Redesigning a minibinder against acyl carrier protein

The target was acyl carrier protein from Bacillota.

Target sequence: MVLEKVIAILADYNGADASTIKPETTFAELSFDSLDVAELVMSLEDEFGVTIEMNENLKTVGDITKYIEEKLA

Starting binder sequence: SRVSRAVRRILRVIRRALGKGDFPEVKRDIIEIVGEQDEEEARRILTQLIKNLKIIILVDPSASDRIERLLRFVRDLLKKAQ

Predicted structure:
């Protein structure tokens, strides 16, 4: 459920087909620049009601999904 | 939310400035946008903006000099709003 919502938000943000986004997909592969990533993090925080502290280890869709899941647990 | 919308407006201002290189106008625009909000919302906007500026530096270190100067400015604004 978290993964699907994350993918939907990412796809909506850049107009991509959600089916092309996988857990191993990086933000760079989606052509997000630094401001895009900052804005995306806000969208995810708003959606899930959590605080996301970004670090260099959160590079893929799966990374941020797992982070959010742990915050919601 | 009003906070998220205000921060997104500021990020668009920053994006434009990074492309054009004219940063004095960014500080003025931040003051104007923050000033549209009540005191509590202004503090939340500034706090969120600090977080976003740190993300920008993390993702794109090449922009760090300009963004760190903005970060110091925003921190000073937040201190005055408390």
């Amino acid at each position: 459920m978290v993964l699907e919502k994350v993918i939907a938000i990412l796809a909506d943000y850049n107009g991509a087909d959600a089916s092309t986004i996988k857990p191993e997909t990086t933000f760079a592969e989606l052509s997000f620049d630094s401001l895009d990533v900052a804005e995306l993090v806000m969208s995810l925080e708003d959606e899930f009601g959590v605080t996301i502290e970004m670090n260099e280890n959160l590079k893929t869709v799966g990374d941020i999904t797992k982070y959010i899941e742990e915050k919601l647990a | 939310s009003r906070v998220s919308r205000a921060v997104r407006r500021i990020l668009r201002v920053i994006r434009r400035a990074l492309g054009k290189g004219d940063f004095p106008e960014v500080k003025r625009d931040i003051i104007e946008i923050v000033g549209e909000q009540d005191e509590e919302e202004a503090r939340r906007i500034l706090t969120q903006l600090i977080k976003n500026l740190k993300i920008i530096i993390l993702v794109d270190p090449s922009a760090s000099d300009r963004i760190e100067r903005l970060l110091r400015f925003v921190r000073d604004l937040l201190k005055k709003a408390q």

All structures and binding outcomes here were computed, and none was measured experimentally.

1. The first round made K51R/N52L/L58Q/V59S in the starting design, the initial parent. Binder Lys51 had bonded to target Glu45 and the Ile52 backbone, while the other residues covered target Ala38, Met42, Met54, Asn55, Ser34 and Val37. Predicted target engagement fell sharply relative to the parent. Arginine preserved lysine's bonds, but packing thinned at target Met42, Met54, Asn55 and Val37, suggesting that lost nonpolar contact was costly.

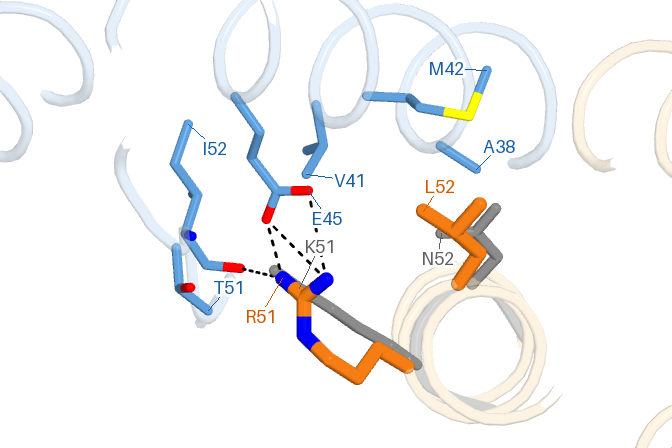
K51R and N52L near target Ala38, Met42, Glu45 and Ile52, with old side chains gray, new ones orange and target residues blue. Each close-up shows one of several predicted models, with close polar atoms joined by dashes; only those that persist from model to model count as bonds in the text.

2. Q48Y/N52L/I56Y/V59W changed binder residues lying against target Met42, Ala38, Ser34, Leu35 and Val37. Introduced into this binder, the set was a predicted setback. Binder Tyr48 hydrogen-bonded to target Glu45 and the tryptophan reached target Phe27, but binder Ile55 lost target Val37 and Ala38. The bulky rings may have gained their contacts at the expense of close packing nearby.

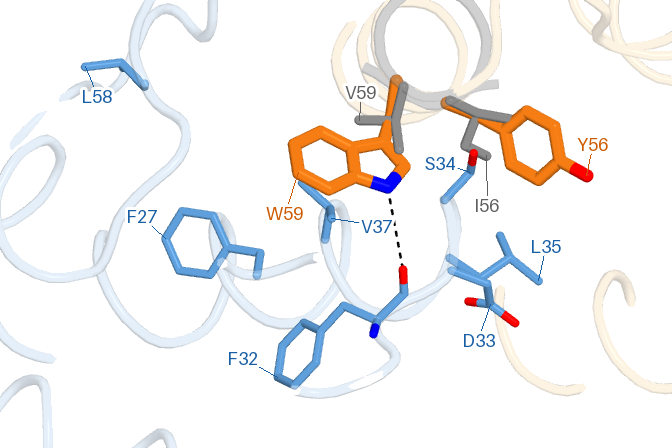
V59W and I56Y near target Phe27, Phe32, Ser34, Leu35 and Val37.

3. S4N/R8S/R15T altered the binder's first helix, where Ser4 hydrogen-bonded to target Asp46, Arg8 paired with target Glu39, and Arg15 with target Asp33 and Asp36. Computed against the parent, the outcome was negative for binding. Asparagine kept the hydrogen bond, but the arginines' salt bridges disappeared. Weaker charge pairing with this acidic surface was the likely cause, though neither arginine was tested alone.

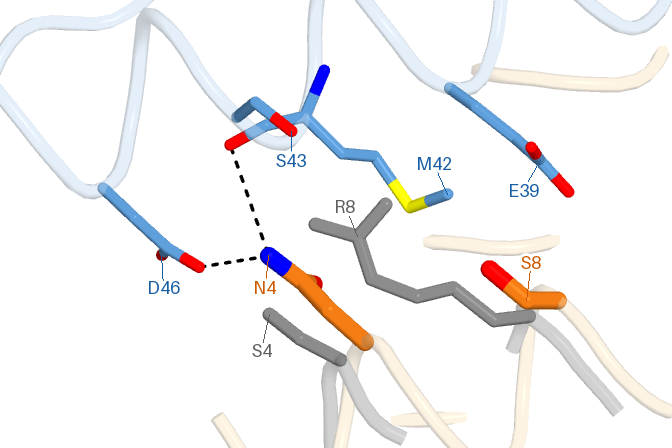
R8S and S4N near target Glu39, Met42, Ser43 and Asp46.

4. S4D/K51A/I55V/L58I replaced the binder's partners for target Asp46 and Glu45, along with residues covering target Val37, Ala38, Val41, Met54 and Asn55. The predicted effect on binding was strongly detrimental. Binder Asp4 sat near the like-charged target Asp46, alanine made no lasting contact, and valine fell short of target Val41. Repulsion and a missing salt bridge plausibly compounded each other.

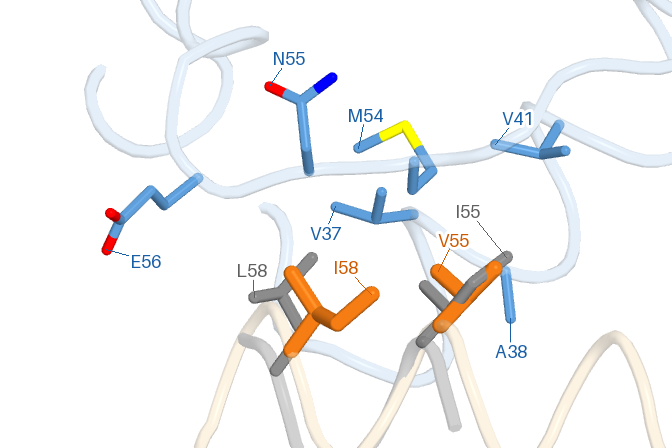
I55V and L58I near target Val37, Val41, Met54 and Asn55.

5. Before I14V/N52A/A63V, binder Ile14 rested on target Leu35, Asn52 on target Ala38 and Met42, and the binder's loop residue Ala63 had no stable partner. Modelled engagement improved, and this design became the parent. Binder Val14 kept its contact, Ala52 only grazed target Ala38, and binder Val63 stayed uninvolved. No new contact explained the gain, although removing a polar amide from a nonpolar surface might have helped.

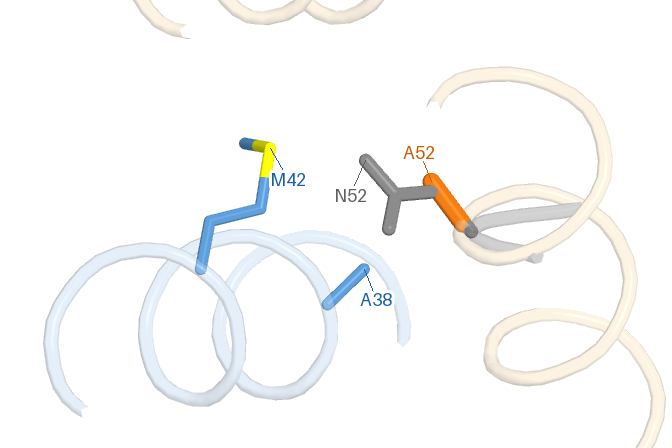
N52A near target Ala38 and Met42.

6. S4T/L11N/V14M/I55L came next. Binder Ser4 had bonded to target Asp46, Leu11 had skimmed the target helix, Val14 had met target Leu35, and binder Ile55 had covered target Val37, Ala38, Val41 and Met54. The combination was a major predicted setback, with no reliable bound arrangement. That left no contacts to interpret, though polar asparagine may have suited leucine's environment poorly.

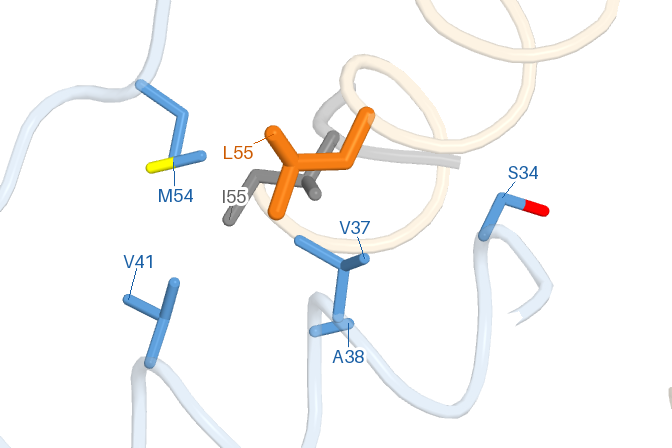
I55L near target Val37, Ala38, Val41 and Met54.

7. R8S/Q48S/K51R/I55T changed the binder's salt-bridge partners for target Glu39 and Glu45, a glutamine touching target Met42 and Glu45, and the isoleucine over the target's Val37 patch. The computed outcome was positive for binding, making this the parent. Binder Ser8 hydrogen-bonded to target Glu39, Arg51 engaged target Glu45 and Thr51, and binder Thr55 retained target Val37, Ala38 and Met54. Elsewhere, binder Ser1 gained hydrogen bonds to target Asp46, and binder Ile56 reached target Ala38. Shorter side chains perhaps let the helices settle better, but no single replacement could be credited.

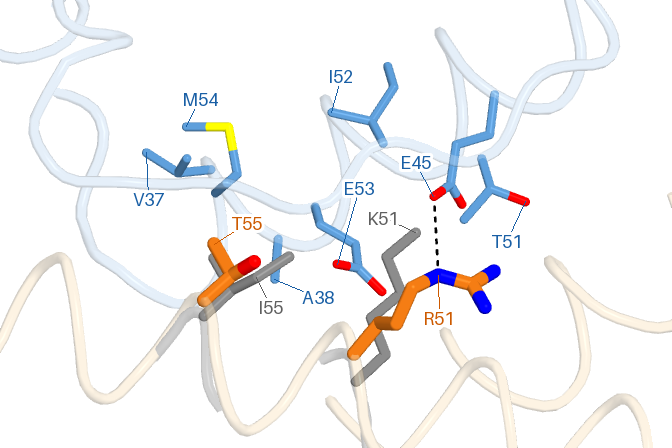
I55T and K51R near target Val37, Ala38, Glu45, Thr51 and Met54.

8. Before S8N/R15T/S48M, binder Ser8 bonded to target Glu39, Arg15 bridged target Asp33 and Asp36, and binder Ser48 brushed target Met42. The expected effect on binding was detrimental. Methionine packed against target Met42 and binder Arg12 picked up target Glu39, but threonine reached only target Leu35, which binder Ile56 lost. The additions apparently could not make up for leaving the aspartates unpaired.

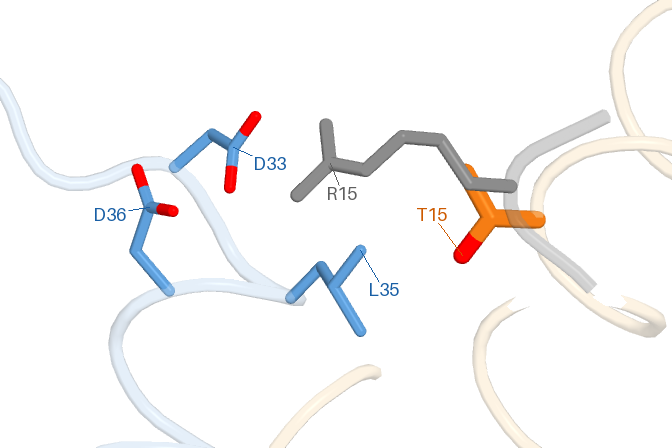
R15T near target Asp33, Leu35 and Asp36.

9. S8Y/S48E/R51H replaced binder residues facing target Glu39, Met42, and Glu45 with Thr51, respectively. Predicted engagement was greatly reduced relative to the parent. Tyrosine found contacts along target Glu39, Met42 and Ser43, but histidine formed no salt bridge and binder Ser1 released target Asp46. Histidine, short and mostly uncharged, probably stood in poorly for arginine, while glutamate added negative charge near an acidic surface.

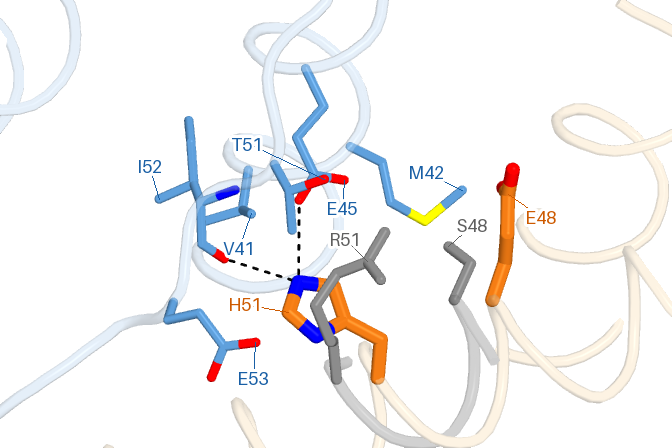
R51H and S48E near target Met42, Glu45, Thr51 and Glu53.

10. L11Q/R15K/R51E/L58V altered the binder's lightly engaged Leu11, its arginines paired with target Asp33, Asp36 and Glu45, and its leucine on target Met54, Asn55 and Glu56. In this binder, the set was a severe predicted setback. No dependable complex emerged, so the cause remained uncertain, but glutamate facing target Glu45 would be expected to turn attraction into repulsion.

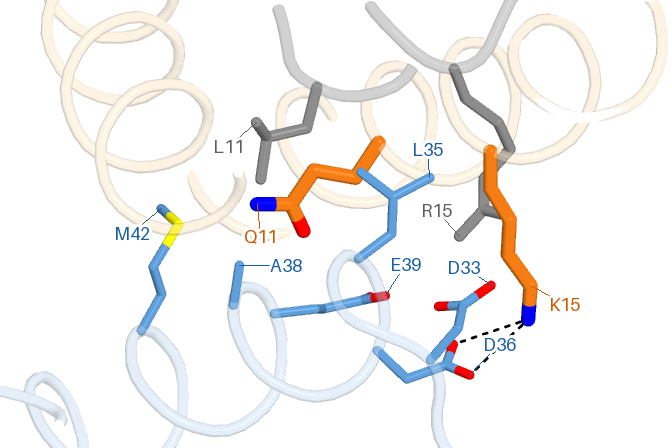
R15K and L11Q near target Asp33, Leu35, Asp36 and Glu39.

11. R15H/A52G/T55V/I56A changed the arginine bridging target Asp33 and Asp36, plus third-helix residues over target Ser34, Leu35, Val37, Ala38 and Met54. Computed against the parent, the outcome was strongly negative. Histidine hydrogen-bonded to target Asp33 without salt bridges, valine kept threonine's contacts, and binder Ala56 missed target Ala38. Lost charge pairing, thinner packing and a helix-loosening glycine could each have contributed.

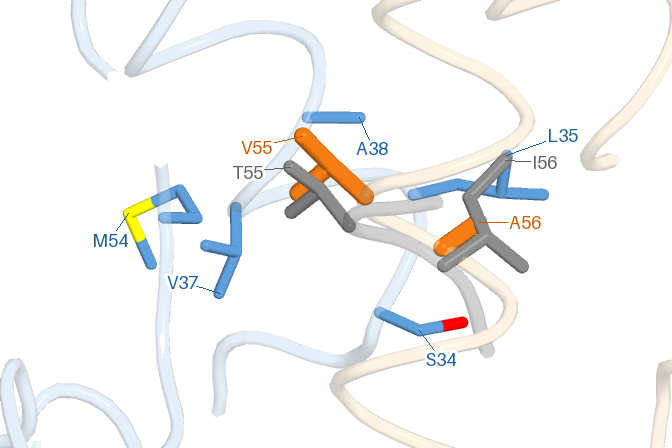
T55V and I56A near target Ser34, Leu35, Val37, Ala38 and Met54.

12. L11F/R15P/I56A replaced binder residues surrounding target Leu35, including the arginine that held the neighboring aspartates. The modelled effect on binding was highly detrimental, and the binder could not be placed with confidence. Proline offers neither positive charge nor a backbone hydrogen-bond donor, so it may have weakened the helix as well as removing the salt bridges.

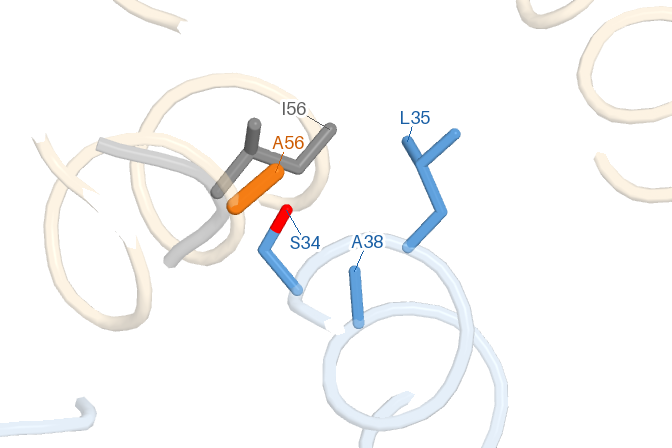
I56A near target Ser34, Leu35 and Ala38.

13. Before R15P/L18K/L58V, binder Arg15 paired with target Asp33 and Asp36, Leu18 grazed target Leu35, and binder Leu58 lay along target Met54, Asn55 and Glu56. Predicted engagement was reduced relative to the parent. Proline only brushed target Leu35, lysine found no steady partner, and valine lost target Glu56. Binder Arg12 again paired with target Glu39, seemingly without offsetting the losses.

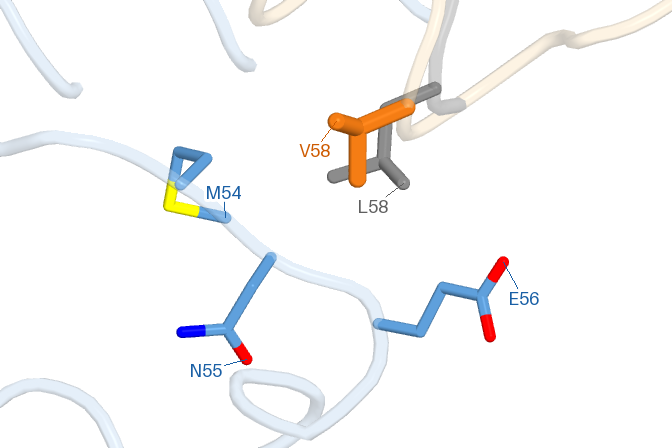
L58V near target Met54, Asn55 and Glu56.

14. S1V/R15L/L58R changed the binder's contacts with target Asp46, with target Asp33 and Asp36, and with the target's Met54 loop. Together, these replacements were a large predicted setback, yielding no trustworthy binding geometry. Valine and leucine side chains cannot hydrogen-bond to carboxylates, so polar attachments at both ends of the first helix may have weakened at once.

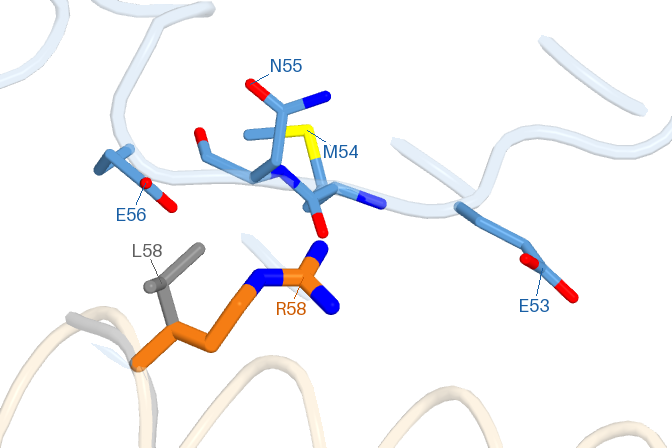
L58R laid onto the parent's pose, near target Glu53, Met54, Asn55 and Glu56.

15. L11V/R15K/I56L involved binder Leu11, which skimmed the target helix, Arg15 at target Asp33 and Asp36, and binder Ile56 on target Ser34, Leu35 and Ala38. The computed outcome was strongly negative for binding, with no convincing placement. Each replacement preserved its chemical class, which suggested that reach and shape mattered here beyond charge and hydrophobicity.

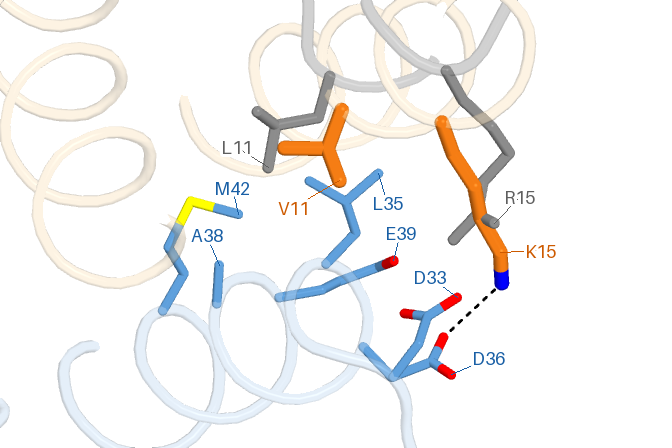
R15K and L11V near target Asp33, Leu35, Asp36 and Glu39.

16. S1Y/S4K/R15V/V59L replaced the serines bonded to target Asp46, the arginine at target Asp33 and Asp36, and the valine on target Ser34 and Val37. The predicted effect on binding was very unfavorable. Tyrosine made no stable contact, lysine met target Met42 and Ser43 instead, and binder Val15 touched only target Leu35. Since leucine preserved the old valine's contacts, the abandoned aspartates were the likelier explanation.

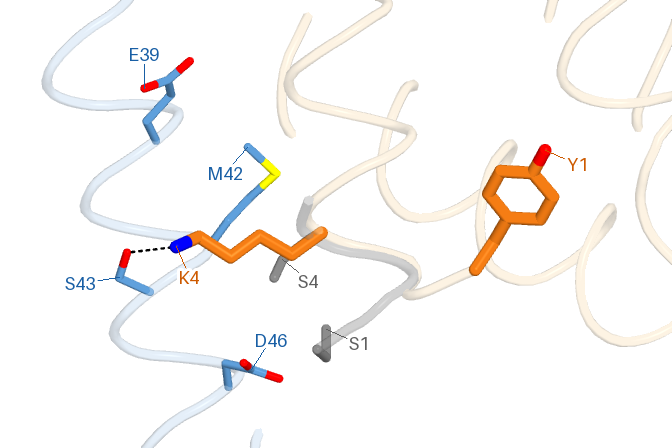
S4K and S1Y near target Met42, Ser43 and Asp46.

17. S8P/L11P/T55S/I56T changed first-helix residues near target Glu39 and third-helix residues covering target Ser34, Leu35, Val37, Ala38 and Met54. Modelled engagement dropped far below the parent's, and the bound arrangement was unresolved. Prolines a turn apart probably disrupted the first helix, while serine and threonine offered less nonpolar surface for packing.

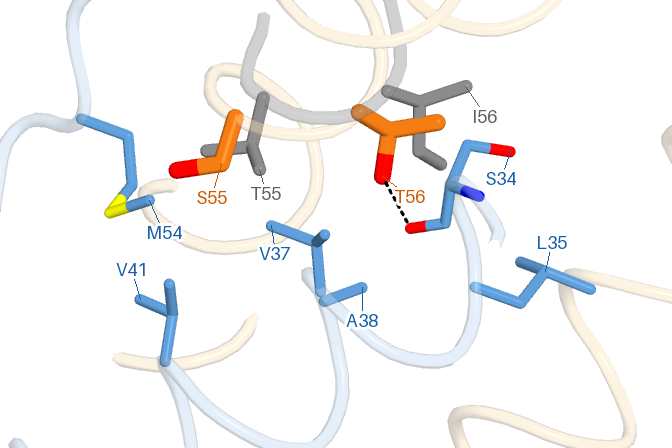
T55S and I56T near target Leu35, Val37, Ala38 and Met54.

18. Before S4R/V14L/R15H/L18R, binder Ser4 bonded to target Asp46, Arg15 bridged target Asp33 and Asp36, and binder Val14 and Leu18 brushed target Leu35. Introduced into the parent, the set was a predicted setback. Binder Arg4 formed a salt bridge with target Asp46, but histidine kept only target Leu35, and binder Leu14 and Arg18 had no lasting contacts. Positive charge added elsewhere apparently did not substitute for binder Arg15.

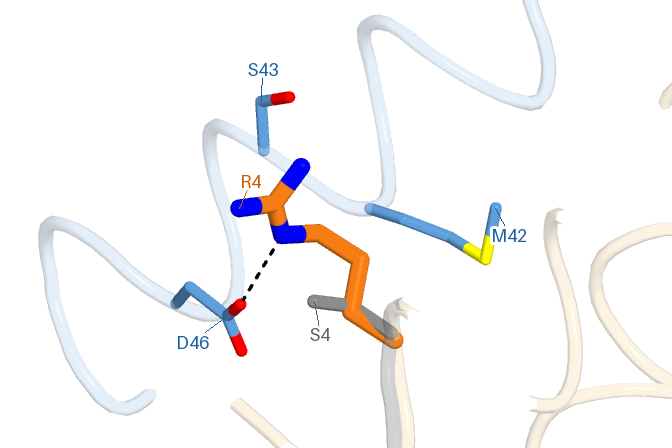
S4R near target Met42, Ser43 and Asp46.

19. V7I/L18Y/R51E/V59D altered binder residues touching, in order, target Met42, Leu35, Glu45 with Thr51, and Ser34 with Val37. Computed against the parent, the outcome was heavily negative, and no reliable complex was obtained. Repulsion from target Glu45 and the cost of burying aspartate against target Val37 were plausible causes.

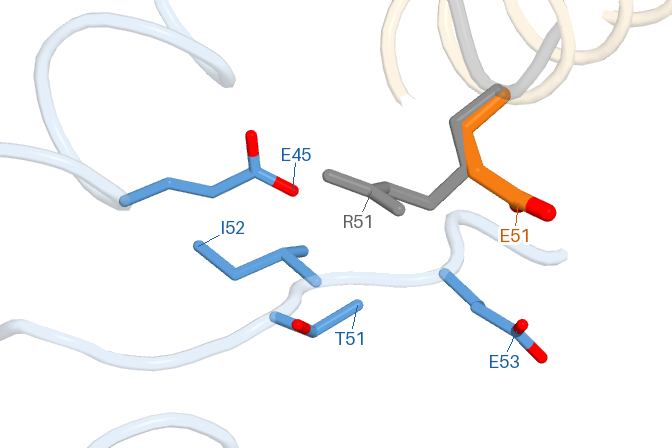
R51E laid onto the parent's pose, near target Glu45, Thr51, Ile52 and Glu53.

The best predicted design came from round 7. It carried I14V/N52A/A63V from round 5 together with R8S/Q48S/K51R/I55T, and its interface was modelled with confidence.

Final binder sequence: SRVSRAVSRILRVVRRALGKGDFPEVKRDIIEIVGEQDEEEARRILTSLIRALKTIILVDPSVSDRIERLLRFVRDLLKKAQ

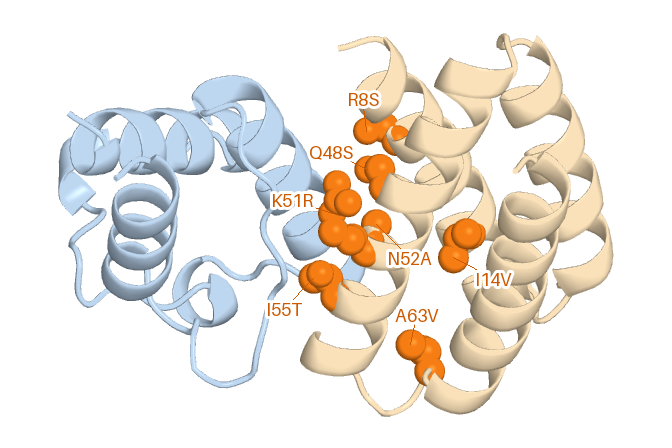
The whole final complex, with the target pale blue, the binder pale orange and side chains that differ from the start as orange spheres.

The predictions favored precisely placed positive charges around a snug, largely nonpolar center, although replacements always came in groups, so each position's role remained an inference. Binder Arg15 paired with target Asp33 and Asp36, and every design that replaced it fared worse, even with lysine. Binder position 51 suited a long cation, arginine or lysine, opposite target Glu45. Small hydrogen-bonding side chains sufficed elsewhere on the acidic surface, with binder Ser1 and Ser4 at target Asp46 and binder Ser8 at target Glu39.

For packing, the predictions favored binder Val7 on target Met42, binder Thr55, Ile56 and Val59 over target Ser34 to Ala38, and binder Leu58 along the target's Met54 loop. Small residues at binder positions 48 and 52 accompanied the gains. Binder Leu11 also seemed worth keeping despite its light contact, since no design lacking it gave a reliable complex. The predictions argued against acidic residues facing the target, proline or glycine within the contacting helices, and large aromatic rings at the interface, even where those rings added contacts.